Mutating a minibinder against a DUF1905 protein

The target is a DUF1905 domain-containing protein from Flavobacteriia, or possibly one domain of it. Its site combines strands, loops and helices.

Target sequence: MVFEFNTSIGHNGFMGLIAIPDDVAMQAVQDRVKRVVANLSHKEKEITLYAAISKRHGSYSMMFSKANQKKLEVQQGDTIQVRMQEDTSKYQAPMTEELEAVLLSDYEAYEIFENLLPGKQRNIIFMIYNAKGSQKKVDLALNAMENLKIGNHNPMKFEKLL

Starting binder, 77 residues: MSNREFTDEEKKAFIKAAYRIVDELSKEKVDFDFMIITFEHEDEFGPVAQAYLDGDTAEYERLMAILKEKVKKAALA

In silico complex, binder last:
Amino acid sequence: MVFEFNTSIGHNGFMGLIAIPDDVAMQAVQDRVKRVVANLSHKEKEITLYAAISKRHGSYSMMFSKANQKKLEVQQGDTIQVRMQEDTSKYQAPMTEELEAVLLSDYEAYEIFENLLPGKQRNIIFMIYNAKGSQKKVDLALNAMENLKIGNHNPMKFEKLL
Amino acid sequence: MSNREFTDEEKKAFIKAAYRIVDELSKEKVDFDFMIITFEHEDEFGPVAQAYLDGDTAEYERLMAILKEKVKKAALA
């Protein structure tokens, strides 16, 4: 199911927010849609956002980082167009070719990764997705796999092992 | 929390508290991530973070137990 709406950019003091109209959010909740792939448009710019629908103080929104605001050339108070649907991918996160290749080449690490809780899988996927450049993604993926093999499953605590 | 953007110093302090809290929560067998804790459970997270920053260990432990139970309950729902 595809959800389309226009909305404003807000802030929770910590991070930018994309407000989701209550009727759209309630339909998504009824359909058990939690994680989405959203196409955001403003003037001639368009970006893809991978996010969770989150409820806070009776309102629904998606987190919208400063980096993505810069890419879309928007700021707090601007109106954007949103077109989104459930993320039906295996991990509900933007798996990169680099991480996928590293997992395919290291079966021990792959088994550990597959047994992680989904949130921890997503943390690793996003860390690599957000890295700029294929070489950096490969370096981070290789290092992540070495950390998994020594029992460190928290990307925020990964040590440089390679 | 307010609708205004926090200053860089306020954000750094809360990020430091969030890392400690998320690290402690990571020892639970519960599916969550940093954004779930800091955003979806802000009402419970904020007071834990403030107690941590104040150095109030007894209040931190009390509030942390409440946060842990809320996160566990949400993950099972």

Every structure and binding effect described here is a computational prediction, and none has been measured. Each step mutates the baseline, meaning the best design so far.

Step 1. Would F14T together with F34V make the binder better?

Prediction: Probably not; it looks worse. Binder helices 1 and 2 each trade an aromatic ring for a small branched side chain. Neither this variant nor the start can be placed reliably on the target, so contacts offer no explanation.

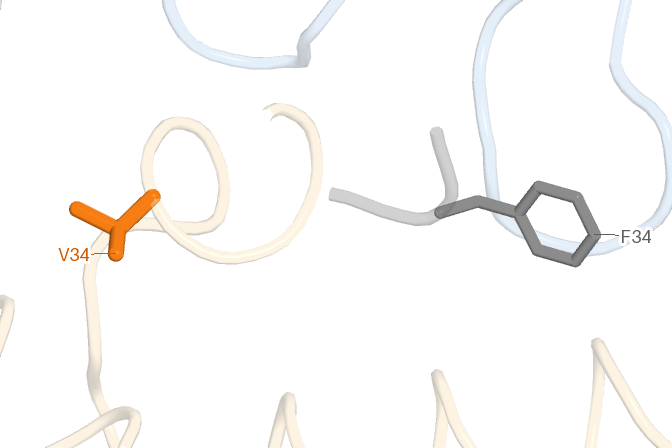
F34V, with the old binder laid onto the new pose, old side chain gray and new orange; target residues, blue in close-ups, are too distant to appear. Each close-up shows one of several predicted models, with close polar atoms joined by dashes; some don't hold up in repeat predictions, and the text doesn't count them.

Step 2. How do F32H and D43E together affect binding?

Prediction: Unfavourably; binding is expected to suffer. A binder loop residue becomes more polar and an acid in helix 2 lengthens. The pose remains uncertain, and neither mutation can be singled out.

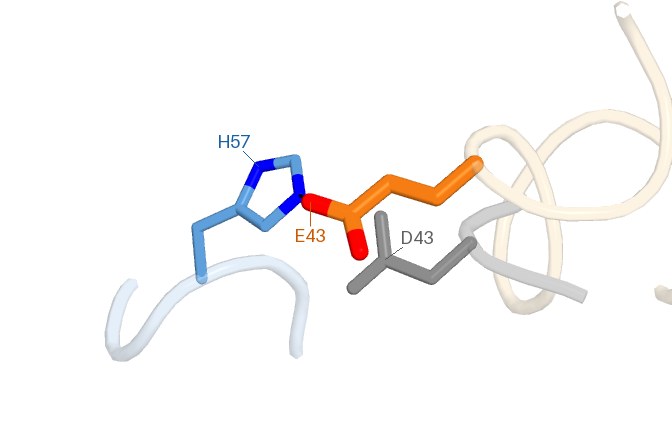
D43E beside target H57.

Step 3. Does the D31E variant represent an improvement?

Prediction: No, a regression. This binder loop residue keeps its charge and grows by one methylene group. Without a dependable pose, the cause is unclear.

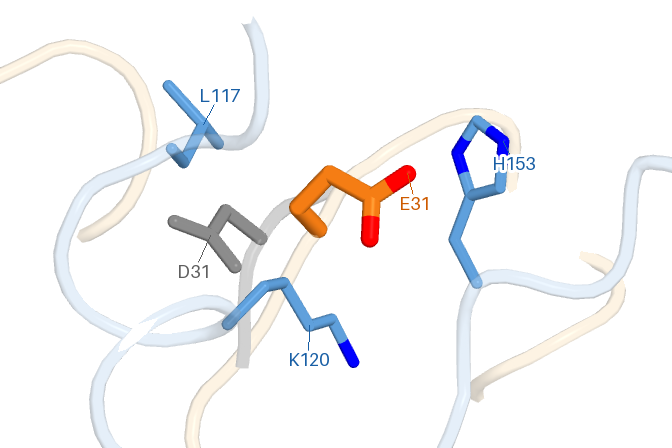
D31E with target L117, K120 and H153, the old binder laid onto the new pose.

Step 4. Is K11V with D31V predicted to improve on the baseline?

Prediction: No, a step backward. Valines replace a positive charge in binder helix 1 and a negative one in the loop. Again there are no trustworthy contacts to compare.

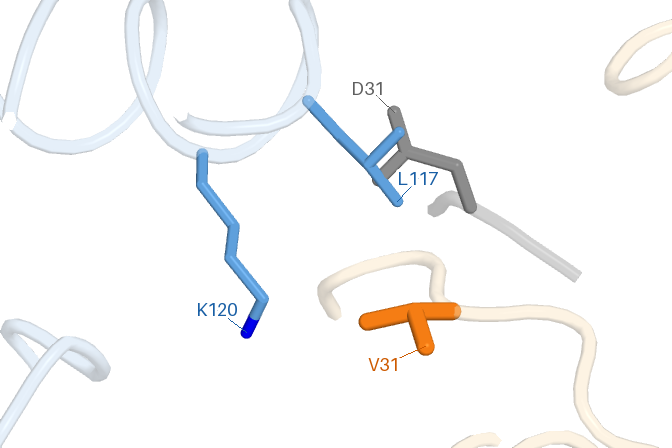
D31V with target L117 and K120, the old binder laid onto the new pose.

Step 5. Would F6M make the binder better?

Prediction: Probably not; it looks unchanged. The new methionine, in a binder loop, lies against target G13 and F14 and makes a backbone-to-backbone hydrogen bond with G13. The old ring's contacts are uncertain, and the start remains the baseline.

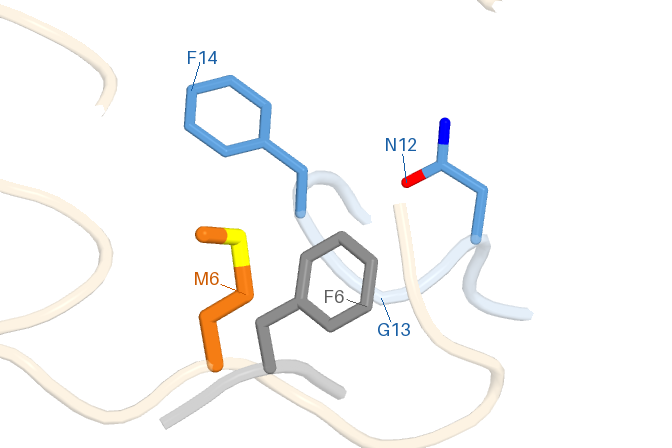
F6M near target N12, G13 and F14.

Step 6. What is the effect of E42P on binding?

Prediction: Unfavourable; modelled binding suffers. Proline lacks the backbone amide hydrogen that helices use for hydrogen bonding, so it may disturb binder helix 2. No reliable pose is available to check this.

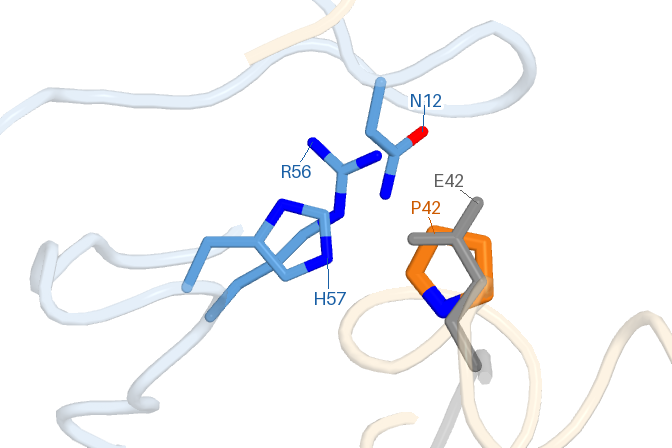
E42P near target N12, R56 and H57.

Step 7. Does I36D represent an improvement?

Prediction: Yes, a large one, and it becomes the baseline. With isoleucine the binder has no settled pose, whereas aspartate at this helix 2 position forms a salt bridge with R35 on a target strand. A carboxylate probably suits that positively charged neighbour much better than a hydrocarbon does.

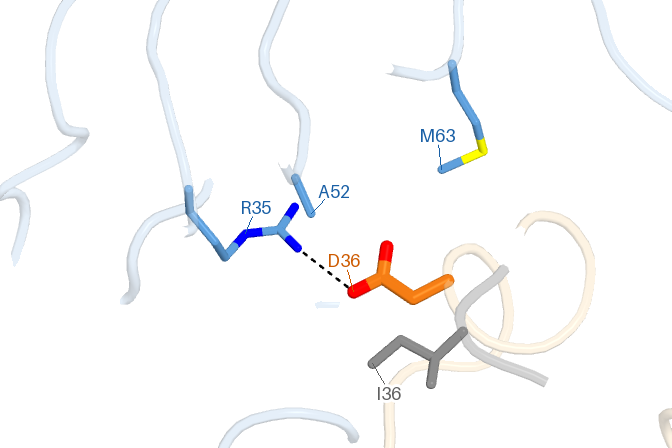
I36D with target R35, A52 and M63.

Step 8. Is E42V predicted to improve on the baseline?

Prediction: No, roughly equal. Binder E42 rests against target N12 and forms a salt bridge with target R56, while valine simply contacts both. The charge pair seems dispensable, or the new packing offsets its loss.

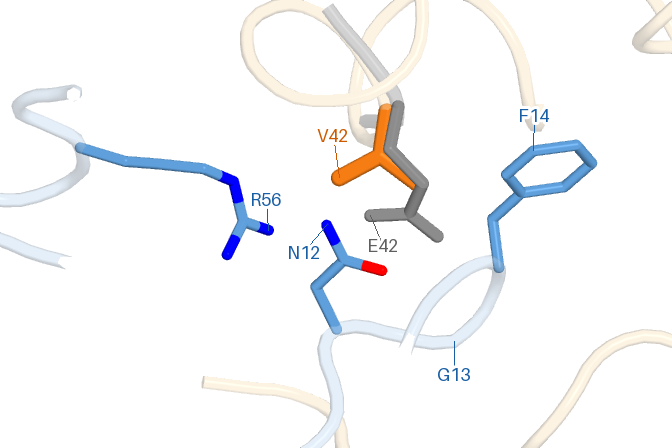
E42V with target N12, G13, F14 and R56.

Step 9. Would F6Y with T57E make the binder better?

Prediction: Probably not; it looks unchanged. Tyrosine keeps the phenylalanine's contacts with target G13 and F14, including the backbone hydrogen bond, which needs no particular side chain. Binder position 57, in helix 3, makes no lasting target contact in either form.

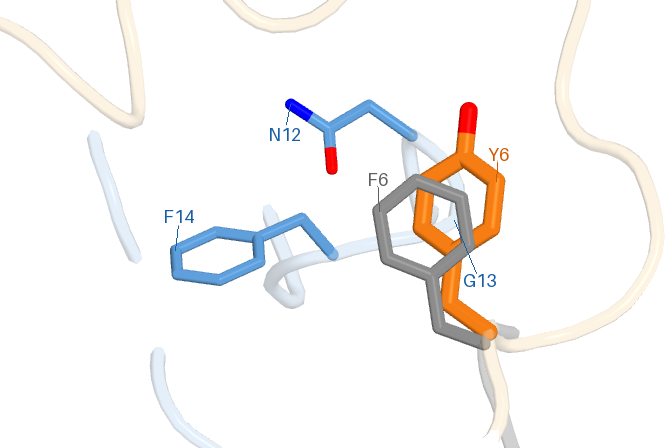
F6Y beside target N12, G13 and F14.

Step 10. How do Y19F and F39S together affect binding?

Prediction: Unfavourably; computed binding suffers. Either ring at binder position 19, in helix 1, meets target M156. In helix 2, binder F39 nestles among target M15, L17, S54, M62 and M63, whereas serine only touches M63 and hydrogen-bonds to S54, which loses its bond to binder E40. Emptying this largely hydrophobic patch is the likely cost, though the mutations are not tested separately.

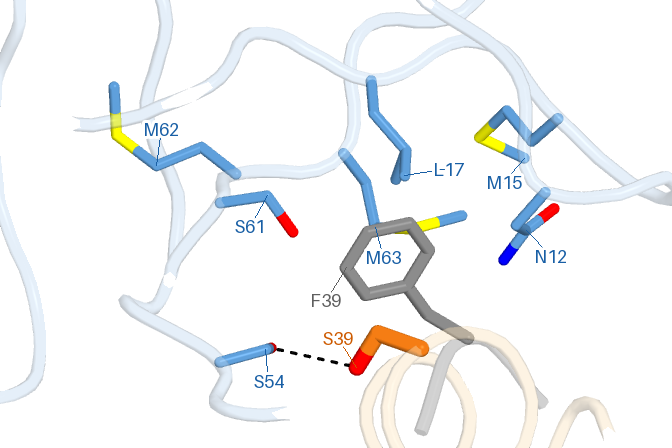
F39S among target M15, L17, S54, M62 and M63.

Step 11. Does F34V alone represent an improvement?

Prediction: No; it is neither better nor worse, and is not kept. Binder F34 only grazes target N123 and M156, and valine grazes just N123, so the ring seems to add little. Elsewhere, binder D23 gains a hydrogen bond to target N154 while binder D33 loses its salt bridge with target R35.

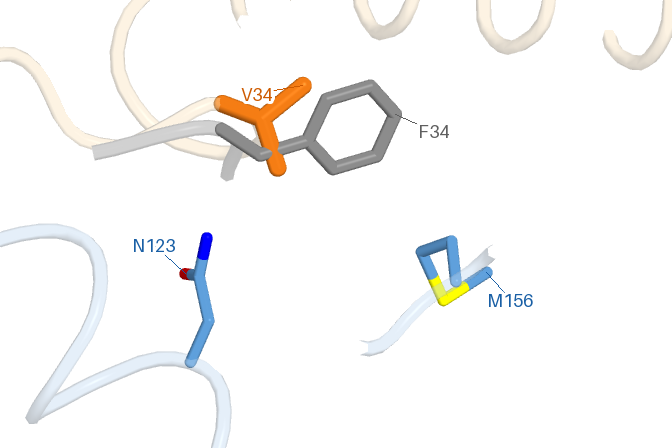
F34V near target N123 and M156.

Step 12. Is F32V predicted to improve on the baseline?

Prediction: Yes, an improvement, carried forward with I36D. The binder loop's phenylalanine only brushes target G119 and K120, and valine brushes G119 alone. Binder F39 gains contact with target S61, while binder S26 loses a hydrogen bond to target K120. Shedding an underused ring may help the loop settle, but the contacts give no clear reason.

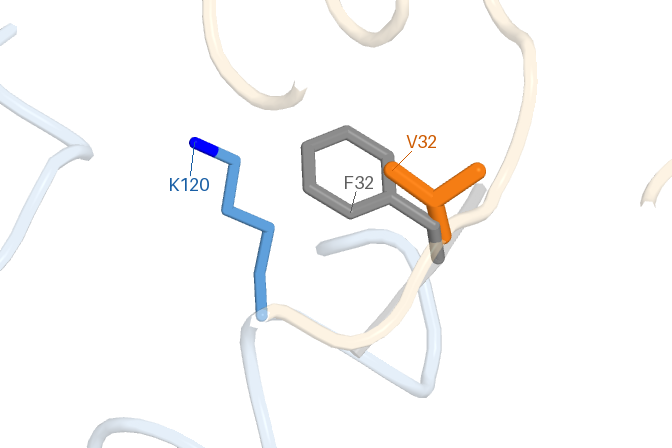
F32V beside target K120.

Step 13. Would M1S make the binder better?

Prediction: Probably not; it looks unchanged. The binder's first residue has no stable contact with the target as either methionine or serine, which probably explains the indifference.

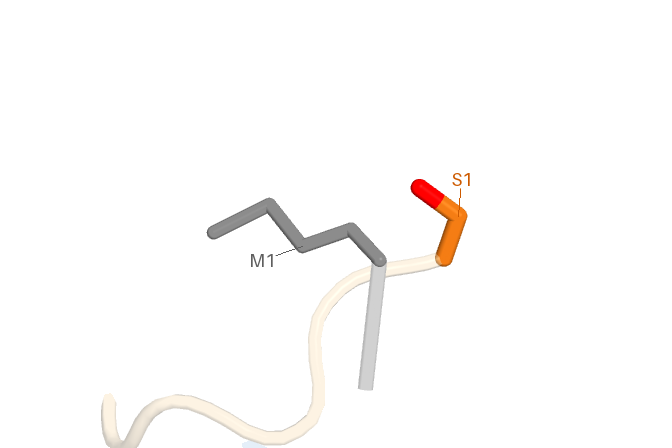
M1S, with no target residue close enough to draw.

Step 14. What is the effect of I21V on binding?

Prediction: Neutral; modelled binding is essentially unaltered. Neither side chain at this helix 1 position steadily engages the target. A new hydrogen bond from binder E42 to target N12 brings no evident benefit.

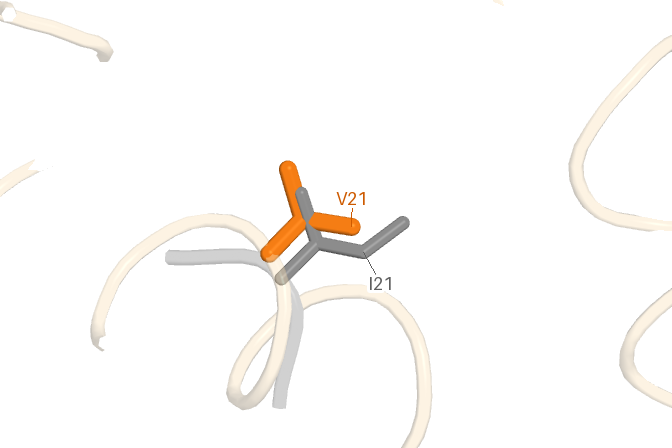
I21V, with no target residue in drawing range.

Step 15. Does F14M with E42A represent an improvement?

Prediction: Yes, an improvement, and both join the baseline. At binder position 14, methionine lies against the target's own F14, as the old ring does. Binder A42 gives up the glutamate's salt bridge with target R56 and hydrogen bond to the G13 backbone, and only skims target N12 and F14. Meanwhile binder M35 reaches target F14, binder F34 settles against target N123, and binder F39 gains a backbone hydrogen bond to target N12, although binder D33 and E40 lose salt bridges. Helix 2 may be seating better, but neither mutation can take the credit alone.

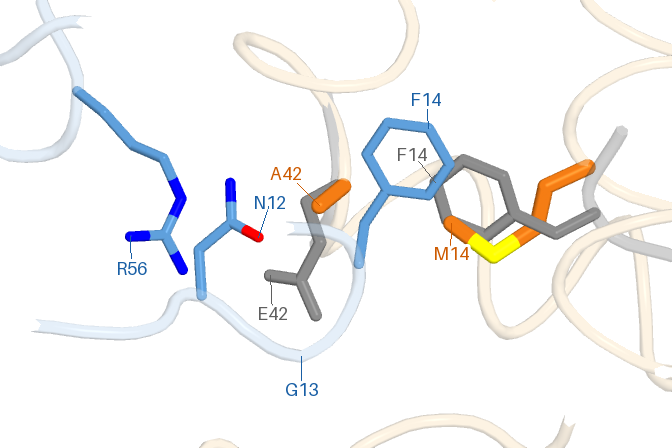
E42A and F14M with target N12, G13, F14 and R56.

Step 16. Is F34V predicted to improve on this baseline?

Prediction: Yes, an improvement, and it is kept. Valine preserves the ring's contact with target N123. Binder Y19 now touches and hydrogen-bonds to N123 as well, and binder K16 reaches target M156. The smaller side chain may let helix 1 draw closer. Since the same mutation is neutral in step 11, its benefit appears to depend on the mutations adopted in between.

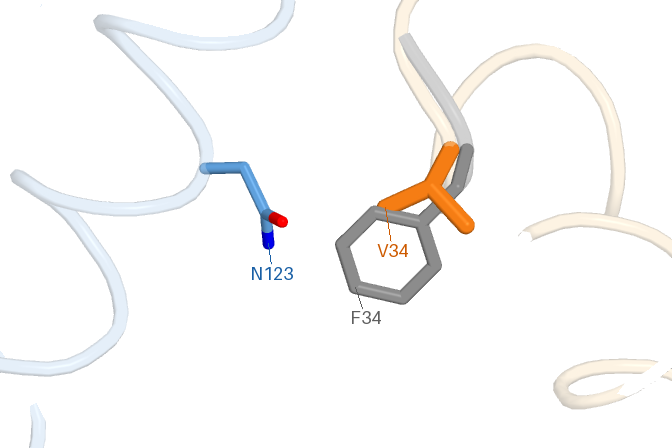
F34V beside target N123.

Step 17. Would V34S make the binder better?

Prediction: Probably not; it looks worse. Serine replaces valine's packing against target N123 with a hydrogen bond, while binder Y19 loses its own bond to N123. The salt bridge from binder D33 to target R35, which comes and goes among variants, also drops out. Serine may compete with Y19 while filling the space less well.

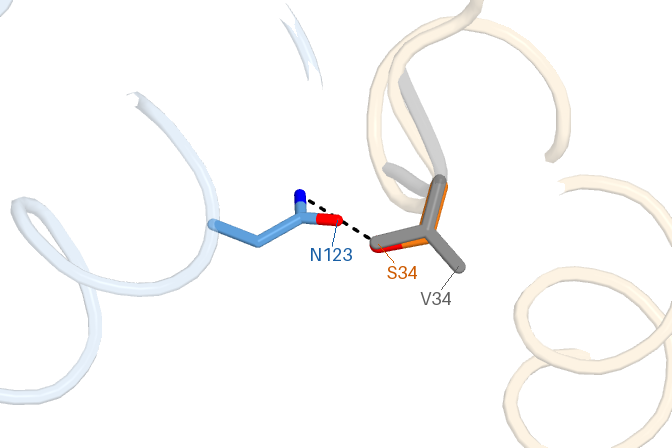
V34S beside target N123.

Step 18. What is the effect of E5S on binding?

Prediction: Neutral; expected binding is about the same. Binder E5, in a loop, lies against target H11 and forms a salt bridge with target K66, whereas serine only grazes target H11 and G13. The bridge may be worth little because water competes for such charges.

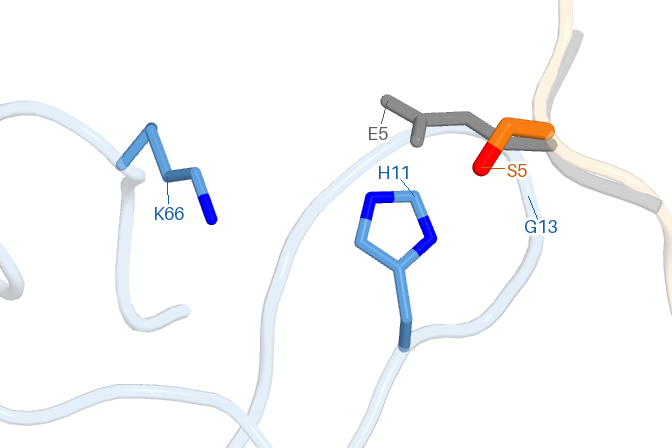
E5S with target H11, G13 and K66.

The best design overall is that of step 16, carrying F14M, F32V, F34V, I36D and E42A. It is predicted to bind far better than the start, with a confidently modelled interface.

Final sequence: MSNREFTDEEKKAMIKAAYRIVDELSKEKVDVDVMDITFEHADEFGPVAQAYLDGDTAEYERLMAILKEKVKKAALA

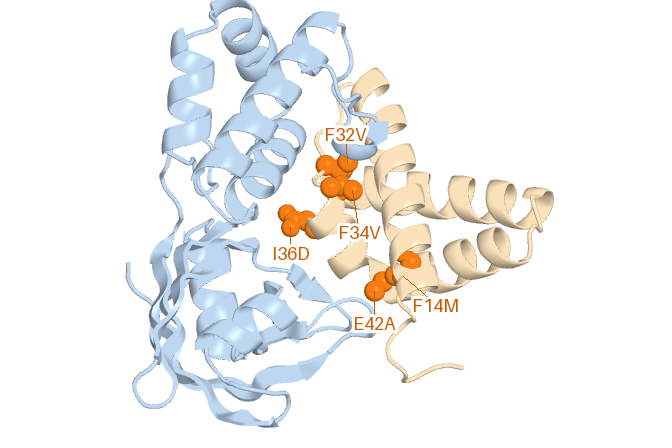
The final complex, target pale blue and binder pale orange, with side chains that differ from the start as orange spheres.

What does this target want from a binder? Above all, the predictions favour aspartate at binder position 36, facing target R35. Other binder acids meet positive charges in the final model: D33 pairs with target R35 and R122, D23 with target K120 and K157, and D43 with target R56. Not every salt bridge matters, since those of binder E5 and E42 appear expendable.

The predictions also favour a large hydrophobic side chain at binder position 39, against target M15, L17, M62 and M63, while binder F6, M14, I15 and M35 gather around target F14. Valine suits binder position 32. It suits 34 too, beside target N123, in a binder that already has V32 and the jointly favoured M14 and A42. They argue against isoleucine at binder position 36, serine at 34, proline at 42, and F39S combined with Y19F. More tentatively, they favour keeping binder D31, whose replacements are tried only in designs with uncertain poses.